The target was the HTH-type transcriptional regulator SinR from Eubacteriales, or possibly one domain of it.

Target sequence: MGNYTRYYNIIGENIAYYRKKKHLTQEGLALKANISRVHISHIEAKNVHKAPSLDILFRLCDILDIEPYQLFKEREDM

Starting antibody Fv, numbered sequentially along each chain: VH: EVKLDETGGGLVQPGRPMKLSCVASGFPFRSVAMNWVRQSPEKGLEWVAQIRDKDYLRETYYSDSVKGRFTISRDDSKSSVYLQMNNLRAEDMGIYYCTSWYNKNHYWGQGTLVTVSA VL: DVVMTQTPLSLPVSLGDQASISCRSSQSLLNSIGDQRLHWYLQKPGQSPKLLIYKASNRASGVPDRFSGSGSGTDFTLKISRVEAEDLGVYFCSQTVQHPKTFGGGTKLEIK

Modelled complex:
Amino acid sequence: MGNYTRYYNIIGENIAYYRKKKHLTQEGLALKANISRVHISHIEAKNVHKAPSLDILFRLCDILDIEPYQLFKEREDM
Amino acid sequence: EVKLDETGGGLVQPGRPMKLSCVASGFPFRSVAMNWVRQSPEKGLEWVAQIRDKDYLRETYYSDSVKGRFTISRDDSKSSVYLQMNNLRAEDMGIYYCTSWYNKNHYWGQGTLVTVSA
Amino acid sequence: DVVMTQTPLSLPVSLGDQASISCRSSQSLLNSIGDQRLHWYLQKPGQSPKLLIYKASNRASGVPDRFSGSGSGTDFTLKISRVEAEDLGVYFCSQTVQHPKTFGGGTKLEIK
């Protein structure tokens, strides 16, 4: 299996960014997504070696009112 | 082919305003952050301001040396970014570049010269 | 602010020589997603800067393979394996790990 930690960090940073713009706590987002807060915390954590499922990511995009491509943008474009 | 074209530089007295413009083409401007960078003999290359794209709410960032005096803005329908410079000082003098990162490259315009006469 | 220090300030070479330019930063340039946010530019006389190397070691499109970048953390190097006339000019490093983005003072590569 390849090491895709960089991309998982990008996804986690974007989820945290858009969650905060919606004024949601991790617990609040977890409730709306019908998953545990620990699950949201893991998705947003740095240096995670496992991807969340696509179904979870798409569900989060719906809740955060974003398109899936926005999860993959680098927040600090140089 | 990416192109960035700065205009609006010239001679200005201290304390007076000036507005720079940059027209962009050859990349998806609406999805790309834009920056102003200036160059002078005394300070070299100096980042001035950034405006993010719509996906990041067009958030803006400024160097401390210009904060409160300069305003960066964009008009996505015109593929243009602007720098409103108020209360210009001698230390603001230099060549101003419009820049963007896109597709693993960093594009710079040709620059527009701002001269602040003391 | 992250201070970027380049050495040497001037690097006289003969065509065909290897050249090596150092850039040191006052803080680590490793960002939260694992990139070394250090970049190298060449500015030829009368031109704007052009990107050579991004994220410490990746050549930008169209940059010859005689250019290579290396380093991590606070200590970075640009090497030119065989200097050509078109390589002459001023080289800058920069960091994009945090605002304000900052640049090195430049290294002038010139003929002996």

All structures and binding effects described here were computed, and none was measured.

The first mutant, heavy Asn35→Arg/light Arg37→Gly, was expected to leave affinity about where it started. In CDR-H1, arginine kept the hydrogen bond to the backbone of target Met78 and added a salt bridge with target Asp77. In CDR-L1, glycine gave up the contacts with target Glu74, Glu76 and Met78. Gain and loss on this acidic tail may have cancelled, and the starting design remained the parent.

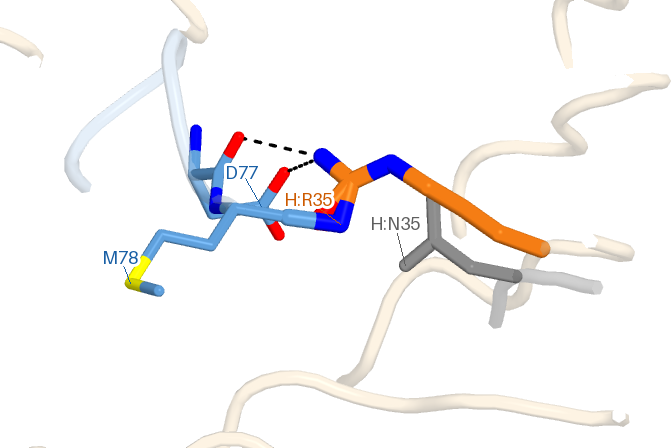
Heavy Asn35→Arg beside target Asp77 and Met78, with the old side chain in gray, the new one in orange and target residues in blue. Each close-up shows one of several predicted models, with close polar atoms joined by dashes; the text counts only contacts that most of the models share.

Heavy Arg52→Gln, in CDR-H2, was expected to enhance affinity and became the parent. Arginine had hydrogen-bonded to the backbone of target Arg75, whereas glutamine only grazed Arg75 and Asp77. Nearby, heavy Asn35, Gln50 and Trp101 engaged target Glu76, while light Arg37 lost its salt bridge with target Glu74. Removing a long, positive side chain beside the target's own arginine may have let the tail settle more comfortably.

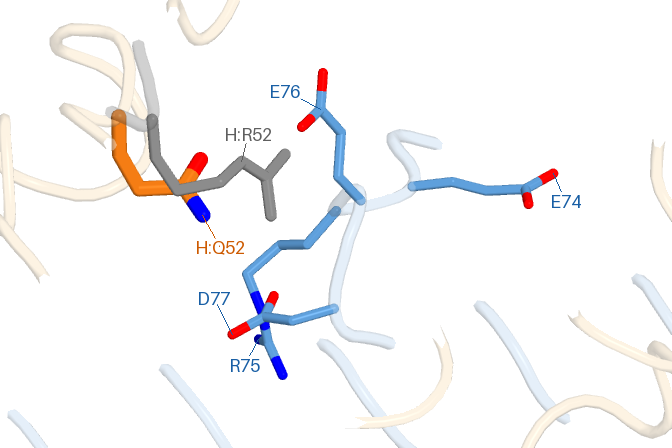
Heavy Arg52→Gln with target Glu74, Arg75, Glu76 and Asp77.

With heavy Trp101→Leu, little change in affinity was expected. Leucine lay against target Glu76 as tryptophan had, and its backbone added a hydrogen bond to that residue. This CDR-H3 position apparently did not need a large ring, but the parent kept tryptophan.

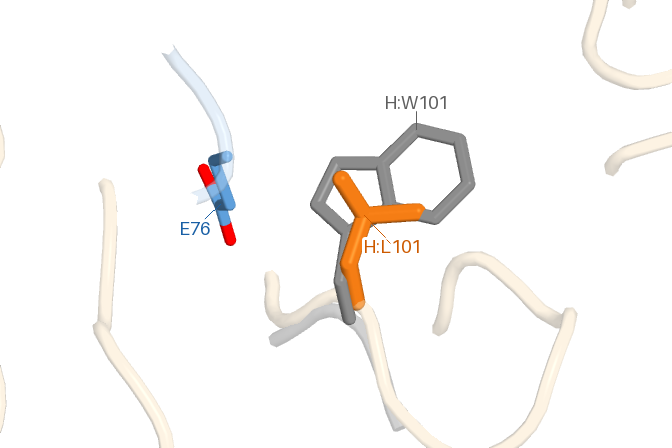
Heavy Trp101→Leu next to target Glu76.

Heavy Gln52→Phe/Asp55→Val was expected to reduce affinity sharply and was dropped. Phenylalanine rested on target Arg75 and Met78, and the heavy-chain contacts recently gained with target Glu76 disappeared. Valine still fitted against target Tyr69, Gln70 and Lys73, but lacked aspartate's hydrogen bond to Tyr69 and salt bridge with Lys73. Lost polar pairing was a plausible cause, though the ring could also have contributed.

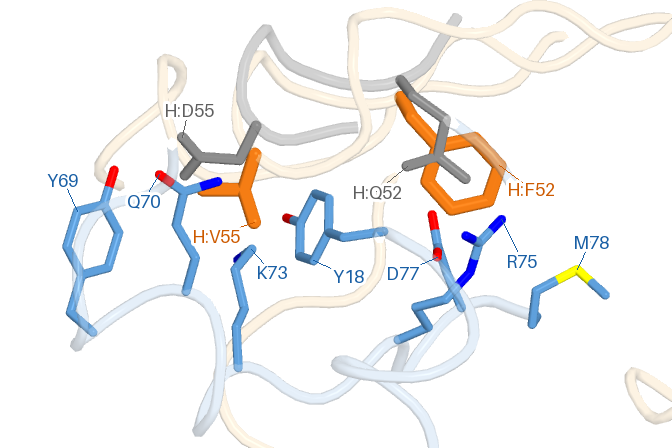
Heavy Asp55→Val and Gln52→Phe among target Tyr18, Tyr69, Gln70, Lys73, Arg75, Asp77 and Met78.

For heavy Leu57→Phe/His106→Arg, the expectation was enhanced affinity, and both changes were carried forward. In CDR-H2, leucine had touched only target Lys21, while phenylalanine also covered Tyr17 and Tyr18, aromatic helix residues well suited to another ring. In CDR-H3, arginine reached target Met78 where histidine had made no lasting contact. Light Arg37 and Lys101 also formed salt bridges with target Glu76 and Asp77, respectively. This mutant alone could not apportion the gain.

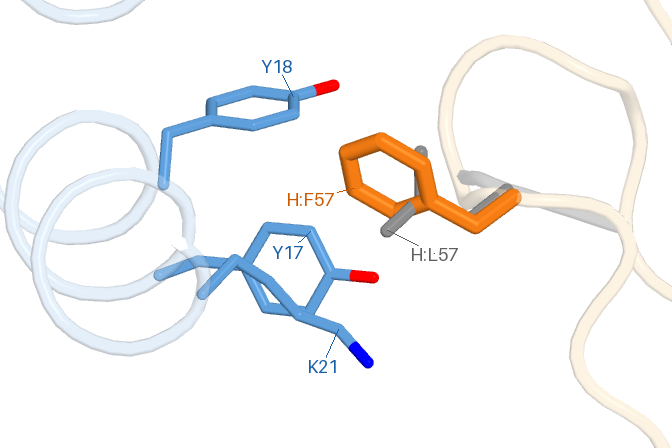
Heavy Leu57→Phe with target Tyr17, Tyr18 and Lys21.

Heavy Tyr56→Asp/light Arg37→Tyr was expected to reduce affinity, so the parent stood. Heavy Tyr56 had nestled against target Tyr17, Lys73 and Arg75; aspartate instead formed salt bridges with the basic pair and a hydrogen bond to target Tyr18. The light-chain tyrosine replaced a salt bridge to target Glu76 with a hydrogen bond to Glu74 and contact with Glu76 and Met78. The new charge pairs may have been poor compensation for the heavy-chain ring.

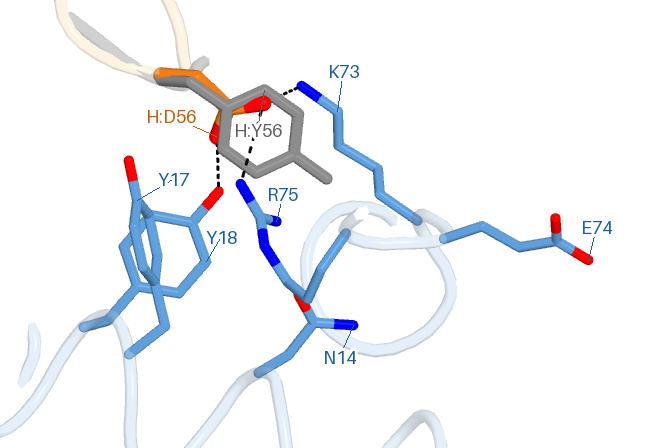
Heavy Tyr56→Asp with target Asn14, Tyr17, Tyr18, Lys73, Glu74 and Arg75.

Reduced affinity was also expected of heavy Phe57→Glu/light Lys101→Asn, which was set aside. Glutamate paired with target Lys21 but left Tyr17 and Tyr18 uncovered, and heavy Glu59 already offered that lysine a negative partner. In CDR-L3, asparagine lost the salt bridge with target Asp77. Either loss could have mattered.

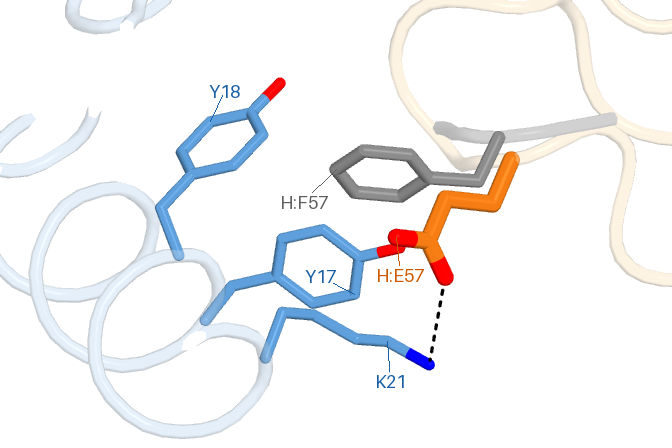
Heavy Phe57→Glu facing target Tyr17, Tyr18 and Lys21.

Heavy Glu59→Asn/Arg106→Thr was expected to reduce affinity and was not kept. Glutamate in CDR-H2 had hydrogen-bonded to target Tyr17 and formed a salt bridge with Lys21; the shorter, neutral asparagine hardly reached either. Threonine fell short of target Met78. Both positions lost length and charge together, leaving their shares uncertain.

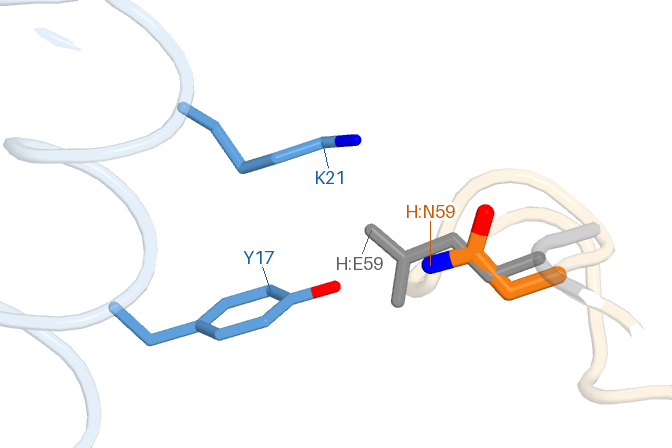
Heavy Glu59→Asn near target Tyr17 and Lys21.

The light Ile33→Leu/Arg37→Glu mutant was expected to bind about as well as the parent, which was retained. In CDR-L1, leucine preserved the contact with target Asn9 and Ile10 and extended it to Glu13. Glutamate lost the salt bridge with target Glu76 and found no other partner. That even a charge reversal was tolerated suggested this bridge contributed little, unless leucine offset its loss.

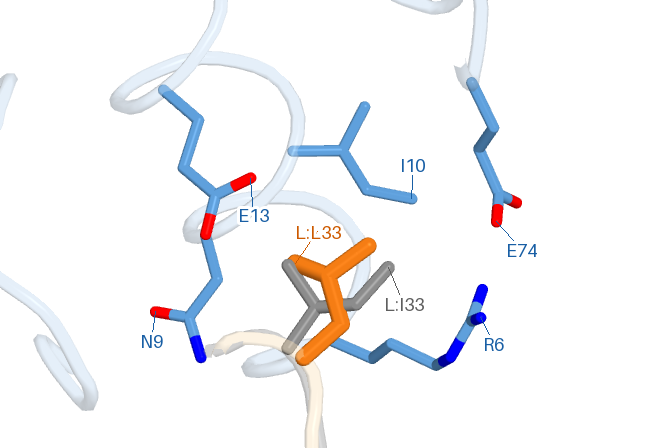
Light Ile33→Leu with target Arg6, Asn9, Ile10, Glu13 and Glu74.

Heavy Tyr56→Ser/Arg106→Ser was expected to lower affinity and was discarded. Serine at 56 only brushed target Tyr17 and Arg75, where tyrosine had leaned on both and on Lys73. Serine at 106 no longer reached target Met78. Small side chains probably left too much of the target uncovered at one or both sites.

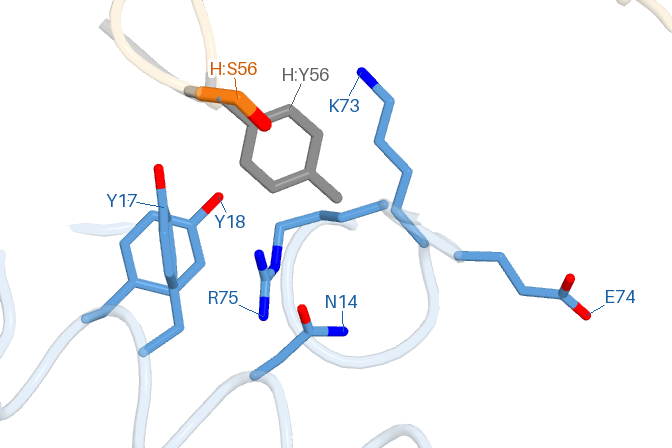
Heavy Tyr56→Ser with target Asn14, Tyr17, Tyr18, Lys73, Glu74 and Arg75.

Affinity was expected to fall with heavy Phe57→Gly/Arg106→His, and the parent was unchanged. Glycine had no side chain to lay over target Tyr17, Tyr18 and Lys21, and neighbouring heavy Glu59 lost its salt bridge with that lysine. Histidine again made no stable contact. The result fitted the earlier gain at these positions without separating them.

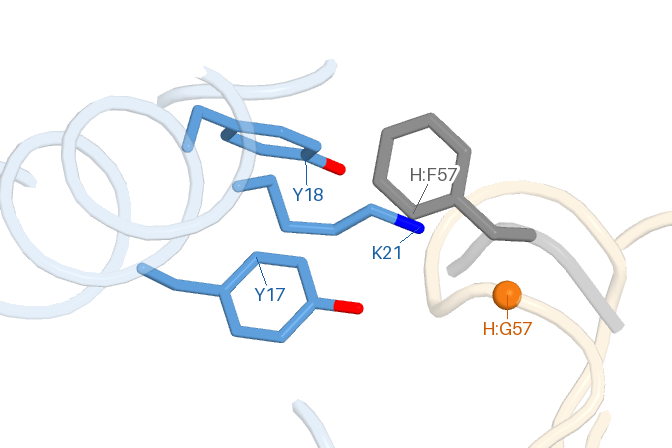
Heavy Phe57→Gly opposite target Tyr17, Tyr18 and Lys21.

Heavy Asp53→Glu/light Lys55→Arg left expected affinity essentially unchanged and was not adopted. The longer acid in CDR-H2 maintained the salt bridge with target Lys73. In CDR-L2, arginine lost lysine's bridge to target Glu76 and remained near the like-charged target Arg6. Both changes conserved charge, which may explain why they were tolerated.

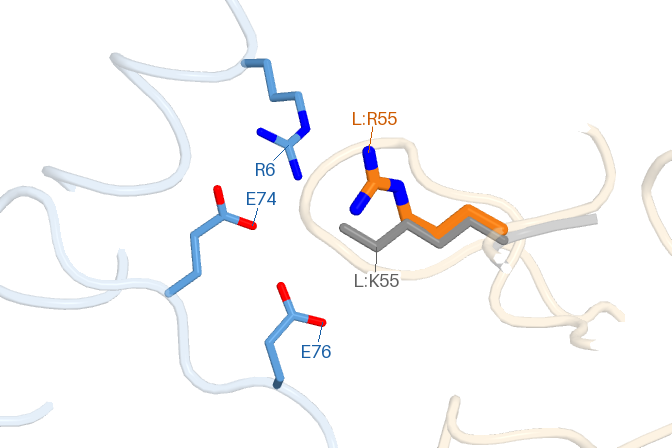
Light Lys55→Arg with target Arg6, Glu74 and Glu76.

No appreciable effect on affinity was expected from heavy Ser31→Ala. Both residues made only glancing contact with target Lys73, so the hydroxyl at this CDR-H1 position seemed dispensable. The parent kept serine.

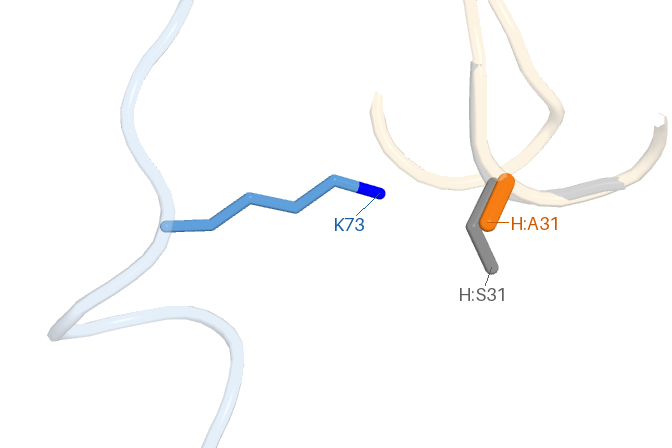
Heavy Ser31→Ala near target Lys73.

Heavy Tyr56→Phe/Arg58→Tyr was expected to enhance affinity and became the new parent. Phenylalanine retained the contacts with target Tyr17, Lys73 and Arg75 and added Tyr18 and Glu74, perhaps because the ring seated more closely without a hydroxyl. The backbone of heavy Ser31 also gained a hydrogen bond to target Lys73. Neither residue at heavy 58 had a steady target contact, but an indirect effect on CDR-H2 could not be excluded.

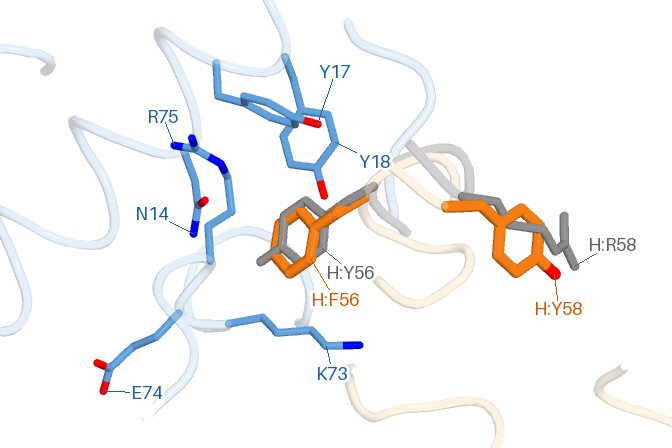
Heavy Tyr56→Phe and Arg58→Tyr with target Asn14, Tyr17, Tyr18, Lys73, Glu74 and Arg75.

On its own, the reversion heavy Phe57→Leu was expected to reduce affinity, and phenylalanine stayed. Leucine touched target Tyr17 and Lys21 but missed Tyr18, and heavy Asp55 lost a hydrogen bond to target Gln70. This isolated a benefit of Phe57, probably from a ring broad enough to span both tyrosines.

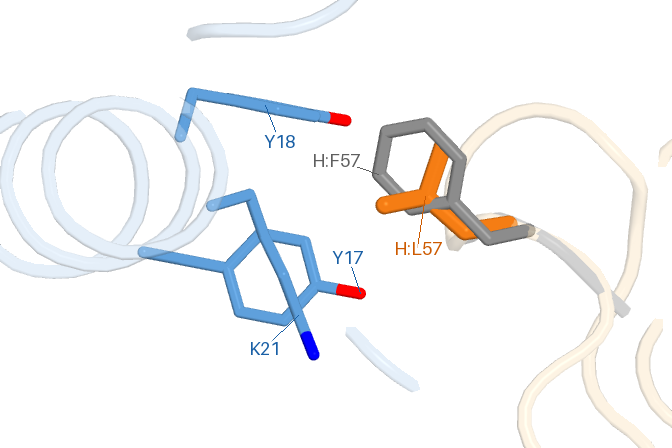
Heavy Phe57→Leu with target Tyr17, Tyr18 and Lys21.

Heavy Asp55→Asn was expected to reduce affinity greatly and was rejected. Asparagine preserved the hydrogen bonds to target Tyr18, Tyr69 and Gln70 and still sat against Lys73; only the salt bridge with that lysine was lost. Since the two side chains are so similar in shape, the negative charge appeared to be the key, consistent with the earlier valine mutant.

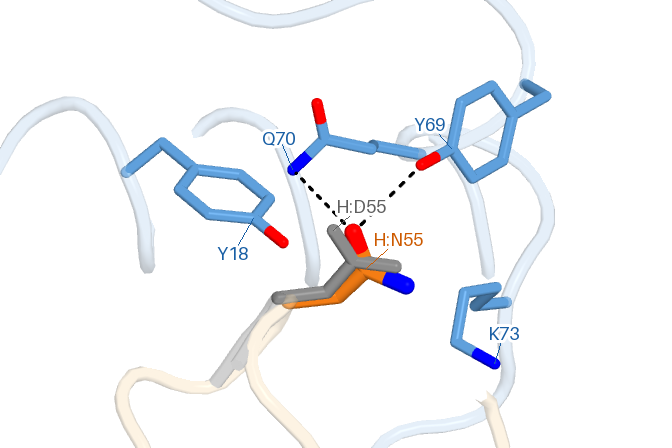
Heavy Asp55→Asn among target Tyr18, Tyr69, Gln70 and Lys73.

For heavy Ser31→Gln/Trp101→Phe, expected affinity was much the same, and neither change was taken up. Glutamine kept the backbone hydrogen bond to target Lys73 and added another through its side chain. Phenylalanine lay against target Met78, as tryptophan did in this parent. Both positions again looked permissive.

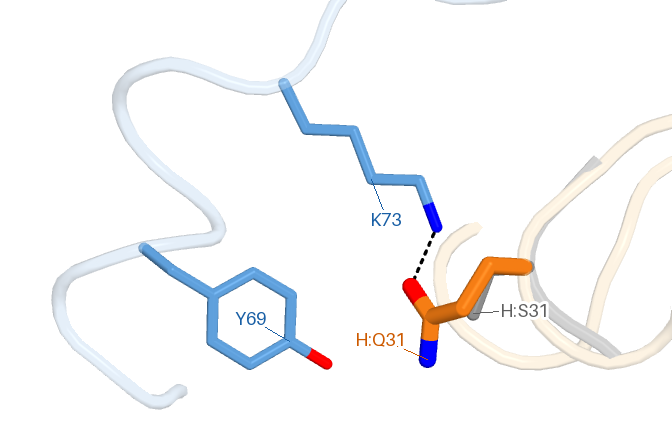
Heavy Ser31→Gln with target Tyr69 and Lys73.

Heavy Arg106→Leu/light Asn31→Tyr was expected to reduce affinity and was not retained. In this parent, arginine formed a salt bridge with target Asp77 and a hydrogen bond to the backbone of Met78; leucine offered only nonpolar contact with Met78. In CDR-L1, tyrosine traded asparagine's hydrogen bond to target Glu76 for contacts with Asn9 and Glu13, and light Ser32 lost its own bond to target Glu13. A weaker hold on the acidic tail, through either change, was a likely explanation.

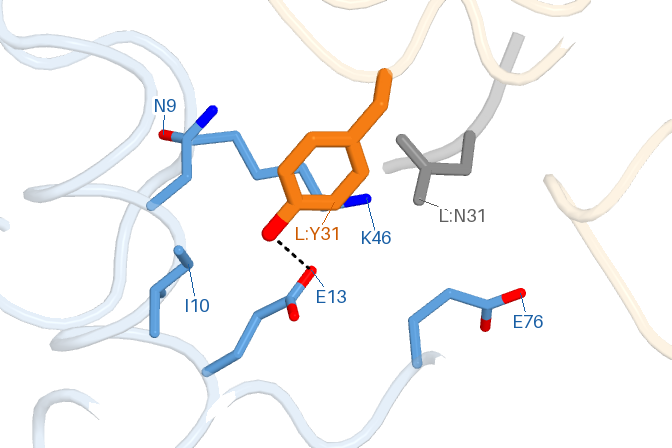
Light Asn31→Tyr with target Asn9, Ile10, Glu13, Lys46 and Glu76.

The best design overall carried heavy Arg52→Gln/Tyr56→Phe/Leu57→Phe/Arg58→Tyr/His106→Arg with the original light chain. It had a confidently predicted interface and was expected to bind far more strongly than the starting design.

Its sequence: VH: EVKLDETGGGLVQPGRPMKLSCVASGFPFRSVAMNWVRQSPEKGLEWVAQIQDKDFFYETYYSDSVKGRFTISRDDSKSSVYLQMNNLRAEDMGIYYCTSWYNKNRYWGQGTLVTVSA VL: DVVMTQTPLSLPVSLGDQASISCRSSQSLLNSIGDQRLHWYLQKPGQSPKLLIYKASNRASGVPDRFSGSGSGTDFTLKISRVEAEDLGVYFCSQTVQHPKTFGGGTKLEIK

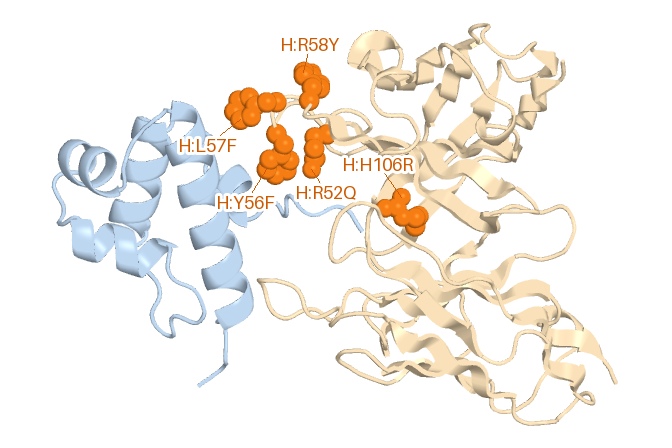
The whole final complex, with the target in pale blue, the antibody in pale orange and side chains that differ from the start as orange spheres.

The predictions favored an interface built on CDR-H2. The clearest need was a negative charge at heavy 55, where aspartate paired with target Lys73 and hydrogen-bonded to Tyr69 and Gln70. Next came aromatic rings over target Tyr17 and Tyr18: phenylalanine at heavy 57 and, on less direct evidence, at heavy 56. Glutamine was preferred to arginine at heavy 52, beside target Arg75.

The predictions also leaned toward keeping heavy Glu59 opposite target Lys21, and heavy Arg106 and light Lys101 at target Asp77, although none of these was changed alone. Heavy 31 and 101 and light 37 tolerated some variety. They argued against neutralizing heavy Asp55 or replacing the rings at heavy 56 and 57 with small or acidic residues, even where an acid gained a salt bridge.